The target is HesB, an Fe-S cluster assembly protein from Actinomycetes, and the binder is a nanobody.

Target sequence: MLVLTQAAAEVVKSVTSAPQLPQAAGLRISSSVAGPEDASSLQVEAVPGPDAEDQVLEAAGARVFVAPQAARYLDDKILDAQVDETGNARFSLGVQEPGEV

Starting nanobody: EVQLVESGGRLVRTGGSLRLSCAASGSLFSLYAMGWFRQAPGKEREVVALIFLGLGIRWHADFVKGRFTISRDNAKNTVYLQMNSLKPEDTAVYYCAALEPFVEDYYWGQGTQVTVSS

Co-folded model of the target and the binder:
């Protein structure tokens, strides 16, 4: 299961909690290909809610939905984020350490 | 102070297409998000689409999914709403909106009228 750092959770929350968005809004991670082998095929968008078969992750007000095509690839990953001095954010993926989750 | 100028609203036929533009000016710092809301007569203003400018992440309401697409000009504080397969229910005043970091409410444009005839 994908794990979020605190920084990533805060970025996701800030996007999905923008004023007047629906309460179920979340960040959806999908893949343009079946069975991705790296992050280059992954796509990220904000959505009003999960699709029926999405894996749903929710922690500390951050909602992340993982599309079925991306779920296996992300199962051992950790999502991190960095925010620069102008407020621009960037996501990155790492591999979870054994025994973390 | 942020100023937003919309353009592109007009009368179109059912099934037609329009592209709305919004240019932001007067901001000394990066905007966090820009987007589009709409308000039909007698209804509350509702969010149509947002783009989070730093991440490039887009959000679209379910009622426009597959028909409307928000985009931005990477070199400018300008966003677009491409509106395809228009329906009479899309008739509304469309407002450009912008959000600064850590601000609880949007800046608003003056609105542009979109009218979809049968």
């Amino acid at each position: 299961m994908l794990v979020l750092t605190q920084a990533a959770a805060e970025v996701v929350k800030s996007v999905t909690s923008a004023p007047q968005l629906p309460q179920a809004a979340g960040l959806r991670i999908s893949s343009s290909v079946a069975g991705p082998e790296d992050a280059s095929s992954l796509q990220v968008e904000a959505v009003p809610g999960p699709d029926a078969e999405d894996q749903v992750l929710e922690a500390a007000g951050a909602r992340v939905f993982v599309a079925p095509q991306a779920a296996r690839y992300l199962d051992d990953k950790i999502l991190d984020a960095q925010v620069d001095e102008t407020g621009n954010a960037r996501f990155s993926l790492g591999v979870q350490e054994p025994g973390e989750v | 102070e942020v100023q937003l100028v919309e353009s592109g609203g007009r009368l179109v036929r059912t099934g037609g297409s329009l592209r709305l533009s919004c240019a932001a000016s007067g901001s000394l710092f990066s905007l966090y998000a820009m987007g589009w809301f709409r308000q039909a007569p007698g209804k509350e203003r509702e969010v149509v689409a947002l783009i989070f400018l730093g991440l490039g992440i887009r959000w679209h309401a379910d009622f426009v999914k597959g028909r409307f697409t928000i985009s931005r000009d990477n070199a400018k504080n300008t966003v677009y709403l491409q509106m395809n397969s228009l329906k009479p229910e899309d008739t509304a005043v469309y407002y450009c909106a912008a959000l600064e970091p850590f601000v609880e409410d949007y800046y608003w444009g003056q609105g542009t009228q979109v009218t979809v005839s049968s």

The site on HesB includes a helix carrying Ser14 and Val15, the Ala18–Pro22 loop, the Val44–Val47 strand and the Thr86–Phe91 stretch. All structures and outcomes here come from computed predictions of the interface, not from measurements. Every replacement is made in the nanobody, and each design is compared with its parent, the best design so far.

## Design 1: position 54

Q: Binder Gly54, in CDR2, only grazes target Asn88 and Ala89. What does p.Gly54Lys do?

A: It scores level with the parent, which stays. The lysine hydrogen-bonds to the target backbone at Thr86, lies against Gly87 and forms a backbone hydrogen bond with Ala89. Nearby, binder Leu55 trades target Phe91 for Val11. The added contacts bring no evident net gain.

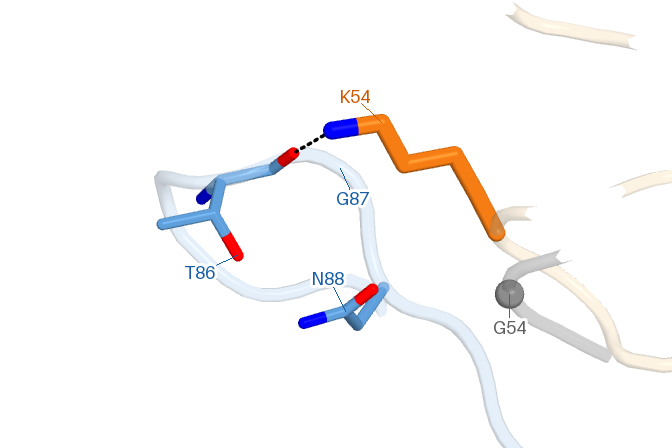
p.Gly54Lys, with the old residue in gray, the new in orange, and target Thr86, Gly87 and Asn88 in blue. Dashes in these pictures mark polar contacts in a single prediction; the text goes by what most predictions agree on, which may be fewer bonds.

## Design 2: positions 54, 57 and 59

Q: Binder Gly54 skims target Asn88 and Ala89, binder Ile57 rests on target Leu27 and Val44–Ala46, and binder Trp59 covers target Leu21, Pro22 and Ala46–Pro48. How does p.Gly54Thr/p.Ile57Trp/p.Trp59Tyr fare?

A: It is computed to be strongly unfavorable, and no reliable binding arrangement emerges. Tryptophan may be too bulky for position 57, though the replacements cannot be judged separately.

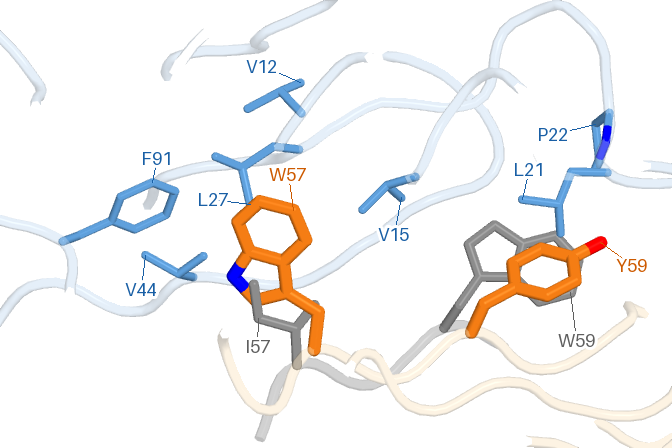
p.Ile57Trp/p.Trp59Tyr with target Val15, Leu21, Pro22, Leu27 and Val44.

## Design 3: position 32

Q: Binder Tyr32, in CDR1, hydrogen-bonds to target Ser14. What happens when p.Tyr32Phe removes its hydroxyl?

A: The design is predicted to bind more tightly and becomes the parent. The ring now sits against target Ser14 and Val15, suggesting that nonpolar contact suits this part of the helix better than a hydrogen bond.

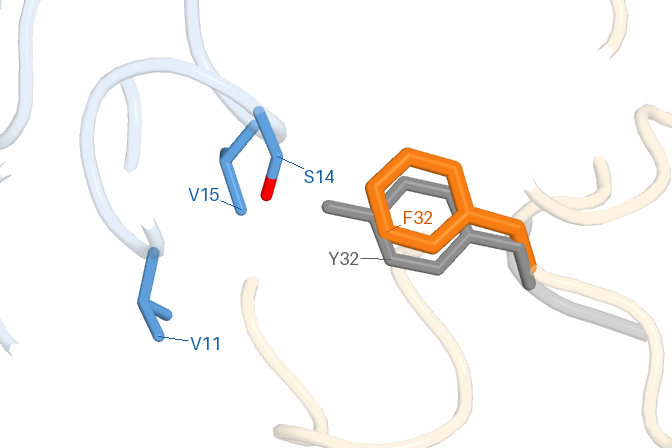
p.Tyr32Phe beside target Val11, Ser14 and Val15.

## Design 4: position 59

Q: Binder Trp59 spans target Leu21, Pro22 and Ala46–Pro48. What follows from p.Trp59Glu?

A: It scores far below the parent, and the nanobody cannot be placed with confidence. Glutamate probably leaves this hydrophobic patch poorly covered, and its charge would be costly to bury.

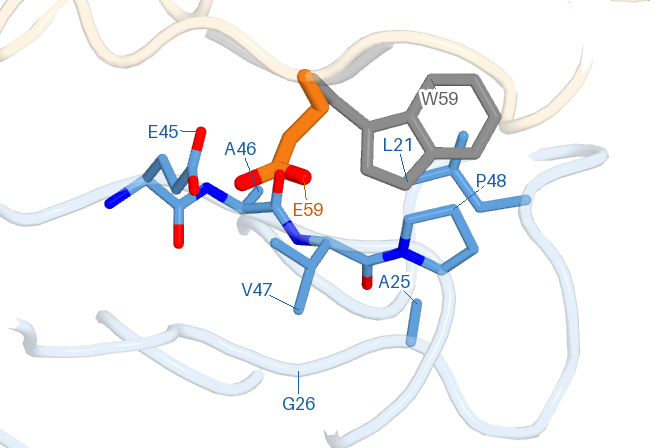
p.Trp59Glu, overlaid on the parent's pose, with target Leu21, Ala46, Val47 and Pro48.

## Design 5: position 54

Q: Binder Gly54 still just brushes target Asn88 and Ala89. How does p.Gly54Lys do now that the parent carries Phe32?

A: Predicted binding is essentially unchanged, so glycine stays. The lysine makes a backbone hydrogen bond with target Ala89, which may merely replace bonds to water.

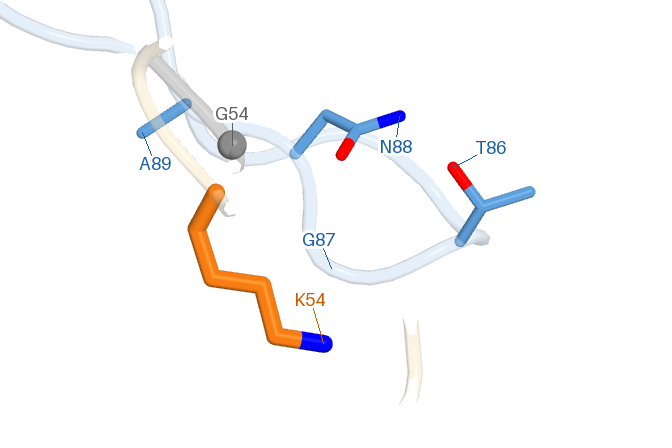
p.Gly54Lys near target Thr86, Gly87, Asn88 and Ala89.

## Design 6: positions 55, 58 and 99

Q: Binder Leu55 touches target Ala89 and Phe91, binder Arg58 pairs backbones with target Ala46, and binder Leu99, in CDR3, meets target Pro19. What comes of p.Leu55Val/p.Arg58Thr/p.Leu99Thr?

A: The combination is predicted to destabilize the complex greatly. Binder Thr58 keeps the backbone bond, and Val55 reaches only target Ala89, while binder Ile57 picks up target Phe91. Binder Thr99 has no lasting contact. Uncovering target Pro19 is a plausible cost, but this design does not isolate it.

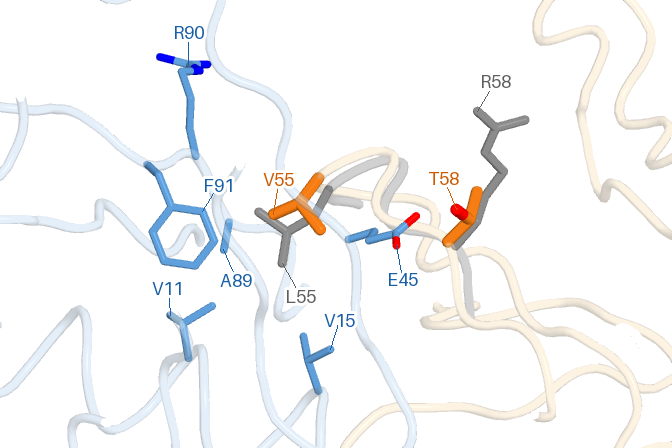
p.Leu55Val/p.Arg58Thr with target Val11, Val15, Glu45, Ala89 and Phe91.

## Design 7: positions 32, 50 and 55

Q: Binder Phe32 lies on target Ser14 and Val15, binder Leu50, in CDR2, on target Leu21, and binder Leu55 on target Ala89 and Phe91. Where does p.Phe32Tyr/p.Leu50Ile/p.Leu55Glu rank?

A: It scores far below the parent, with no dependable model of the complex. It undoes the favorable replacement at position 32, and a charge beside target Phe91 may add to the cost.

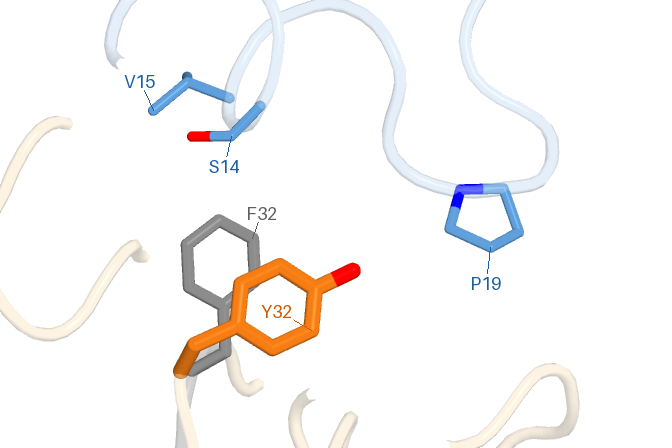
p.Phe32Tyr, overlaid on the parent's pose, with target Ser14, Val15 and Pro19.

## Design 8: position 58

Q: Binder Arg58 shares a backbone hydrogen bond with target Ala46. What is the effect of p.Arg58Gln?

A: The nanobody is predicted to bind more weakly, so arginine stays. Glutamine makes the same bond, and the contacts do not explain the drop.

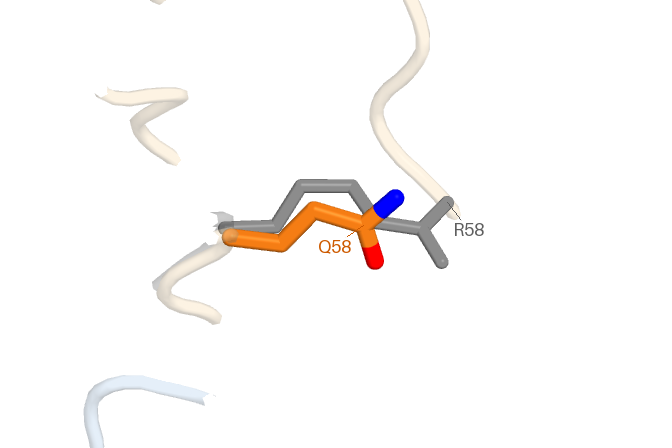
p.Arg58Gln, with no target residue near enough to draw.

## Design 9: positions 50, 57 and 106

Q: Binder Leu50 touches target Leu21, and binder Ile57 touches target Leu27 and Val44–Ala46. In CDR3, Tyr106 rests on target Pro19 and hydrogen-bonds to its backbone. What about p.Leu50Tyr/p.Ile57His/p.Tyr106Trp?

A: This set is computed to be highly unfavorable and leaves the binding geometry uncertain. Crowding from larger rings, or a polar histidine on a nonpolar surface, could be responsible.

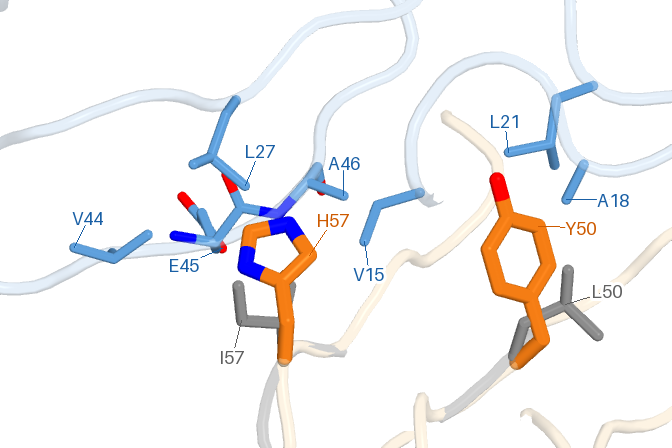
p.Leu50Tyr/p.Ile57His, overlaid on the parent's pose, with target Leu21, Leu27, Val44 and Ala46.

## Design 10: position 99

Q: Binder Leu99 leans on target Pro19. How does p.Leu99Asn compare?

A: It is predicted to bind much more weakly. Asparagine hardly reaches the proline, whose nonpolar ring probably needs a hydrophobic partner.

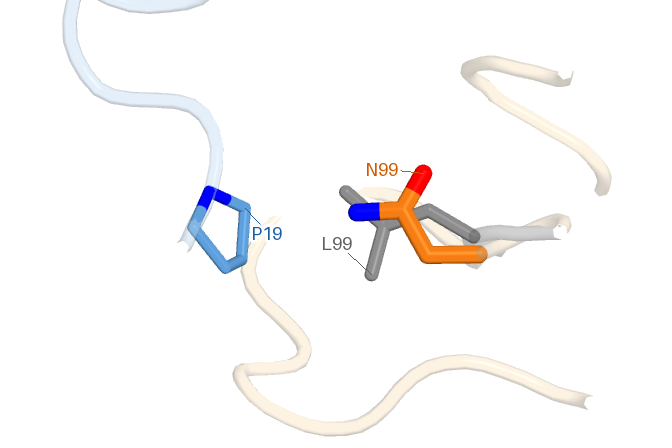
p.Leu99Asn beside target Pro19.

## Design 11: position 59

Q: Binder Trp59 bridges target Leu21, Pro22 and Ala46–Pro48. What does p.Trp59Phe bring?

A: It is predicted to stabilize the complex greatly and is carried forward. Phenylalanine touches the same target residues, so contacts alone do not explain the gain. A compact, wholly nonpolar ring may fit better between loop and strand.

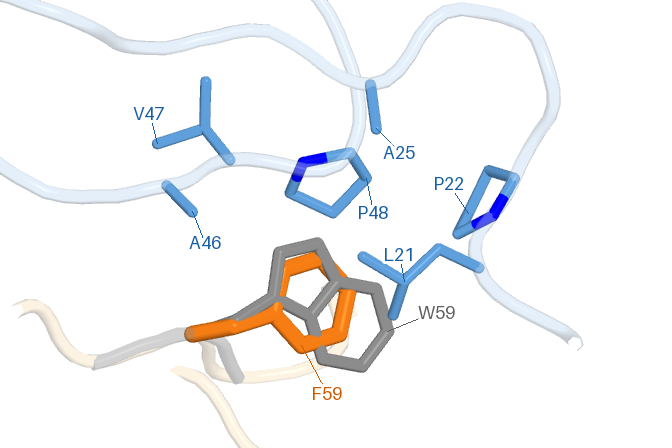
p.Trp59Phe among target Leu21, Pro22, Ala46, Val47 and Pro48.

## Design 12: positions 29, 54 and 55

Q: Binder Phe29, in CDR1, has no consistent target contact. Binder Gly54 grazes target Asn88 and Ala89, and binder Leu55 meets target Val11, Ala89 and Phe91. How does p.Phe29Ser/p.Gly54Lys/p.Leu55Val do?

A: It scores above the parent, and all three replacements are kept. Binder Ser29 stays off the interface, while Lys54 lies along target Gly87 and Asn88 and bonds to the target backbone at Thr86 and Ala89. Binder Val55 touches target Ala89 and shares Phe91 with binder Ile57. Binder Phe32 loses target Val15, and binder Leu50 loses target Leu21. Lysine alone is neutral in earlier parents, so CDR2 may be resettling as a unit, but no single replacement can be credited.

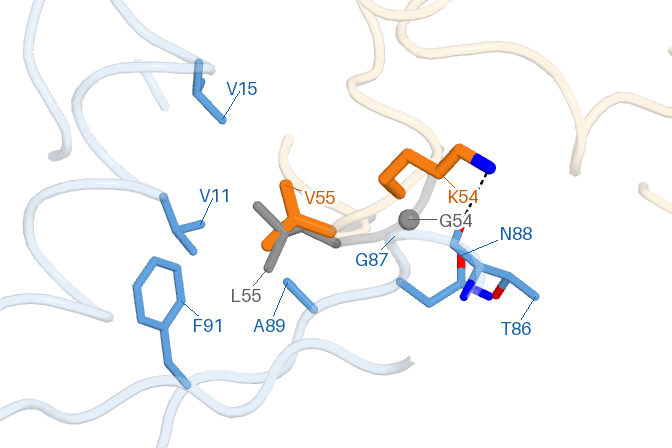
p.Gly54Lys/p.Leu55Val with target Thr86, Gly87, Asn88, Ala89 and Phe91.

## Design 13: position 58

Q: Binder Arg58 still pairs backbones with target Ala46. What results from p.Arg58Val?

A: The replacement is computed to be about neutral, and the parent stays. The backbone bond persists. Valine's preference for extended backbones might explain why it is tolerated where glutamine is not.

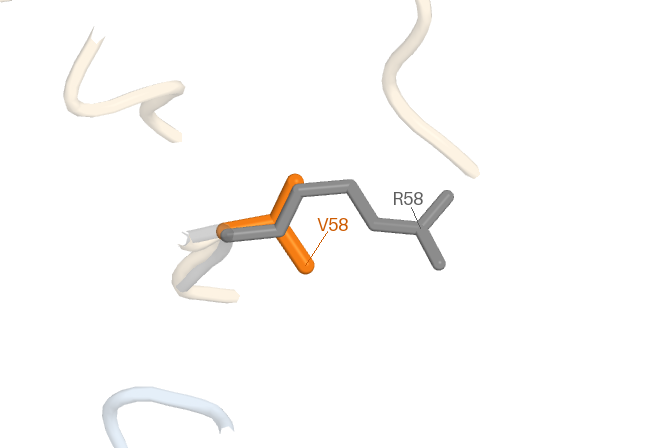
p.Arg58Val, with no target residue within drawing range.

## Design 14: positions 32, 52 and 99

Q: Binder Phe32 touches target Ser14, binder Phe52, in CDR2, covers target Val15 and Ala18, and binder Leu99 meets target Pro19. How does p.Phe32His/p.Phe52Leu/p.Leu99Val fare?

A: It scores below the parent. Binder His32 bonds to the backbone of target Ser14 and touches Ala18, binder Leu52 keeps only target Val15, and binder Val99 retains target Pro19. Among other shifts, CDR2 loses packing against target Gly87 and Ala89. The smaller side chains may seat the nanobody less well, though their separate effects are unknown.

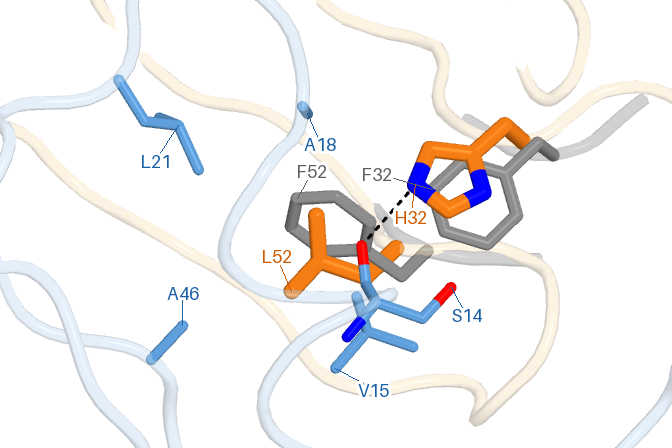
p.Phe32His/p.Phe52Leu with target Ser14, Val15, Ala18 and Leu21.

## Design 15: position 106

Q: Binder Tyr106 lies against target Pro19 and hydrogen-bonds to its backbone. What does p.Tyr106Ser do?

A: It is predicted to destabilize the complex. Serine makes no stable contact, probably because it is too short, and new contacts elsewhere with target Gln20 and Leu21 apparently do not compensate.

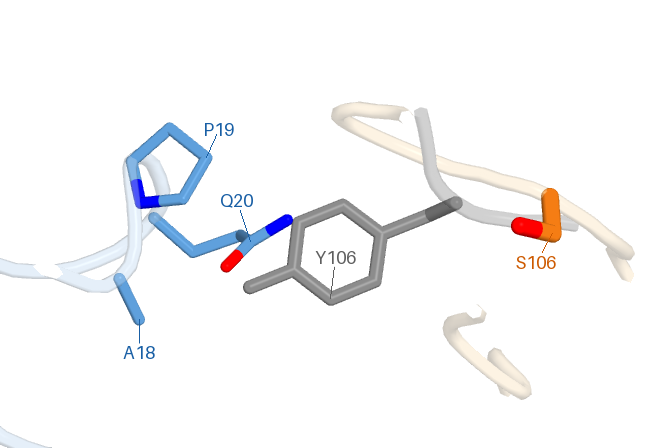
p.Tyr106Ser near target Ala18, Pro19 and Gln20.

## Design 16: position 59

Q: Binder Phe59 sits on target Leu21, Pro22 and Ala46–Pro48. What happens with p.Phe59His?

A: The design is predicted to bind far more weakly. Histidine adds a hydrogen bond to the backbone of target Ala46 but loses target Pro22 and Val47. That bond seems a poor exchange for hydrophobic coverage.

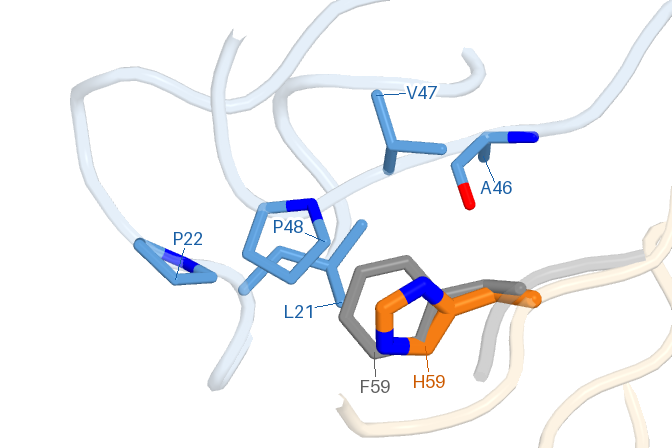
p.Phe59His among target Leu21, Pro22, Ala46, Val47 and Pro48.

## What HesB wants from a binder

The best overall is design 12, which scores far above the start and carries p.Phe29Ser/p.Tyr32Phe/p.Gly54Lys/p.Leu55Val/p.Trp59Phe.

Final nanobody: EVQLVESGGRLVRTGGSLRLSCAASGSLSSLFAMGWFRQAPGKEREVVALIFLKVGIRFHADFVKGRFTISRDNAKNTVYLQMNSLKPEDTAVYYCAALEPFVEDYYWGQGTQVTVSS

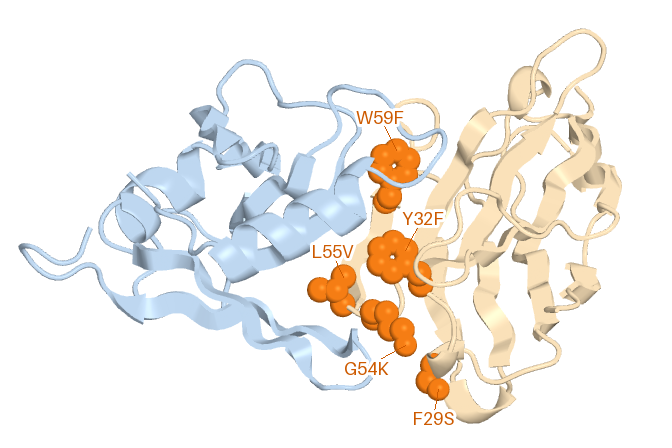
The final complex, with HesB in pale blue, the nanobody in pale orange and side chains that differ from the start as orange spheres.

The predictions favor a largely hydrophobic interface centered on CDR2. The clearest preferences are phenylalanine at binder position 59, between target Leu21 and Pro48, and phenylalanine at binder position 32, against the helix. Target Pro19 is best served by binder Leu99 and Tyr106, which supply nonpolar contact and a hydrogen bond to its backbone.

Binder Phe52, Val55 and Ile57 cover the nonpolar surface around target Val15, Leu27, Val44 and Phe91, although these positions are varied only in combinations. Binder position 58 bonds through its backbone and does as well with valine as with arginine, but worse with glutamine. Binder position 54 accepts glycine or lysine.

The predictions argue against glutamate or histidine at binder position 59 and short polar side chains at 99 and 106. More tentatively, they disfavor a charge at 55 and rings at 57. An extra hydrogen bond is not favored when it costs hydrophobic contact.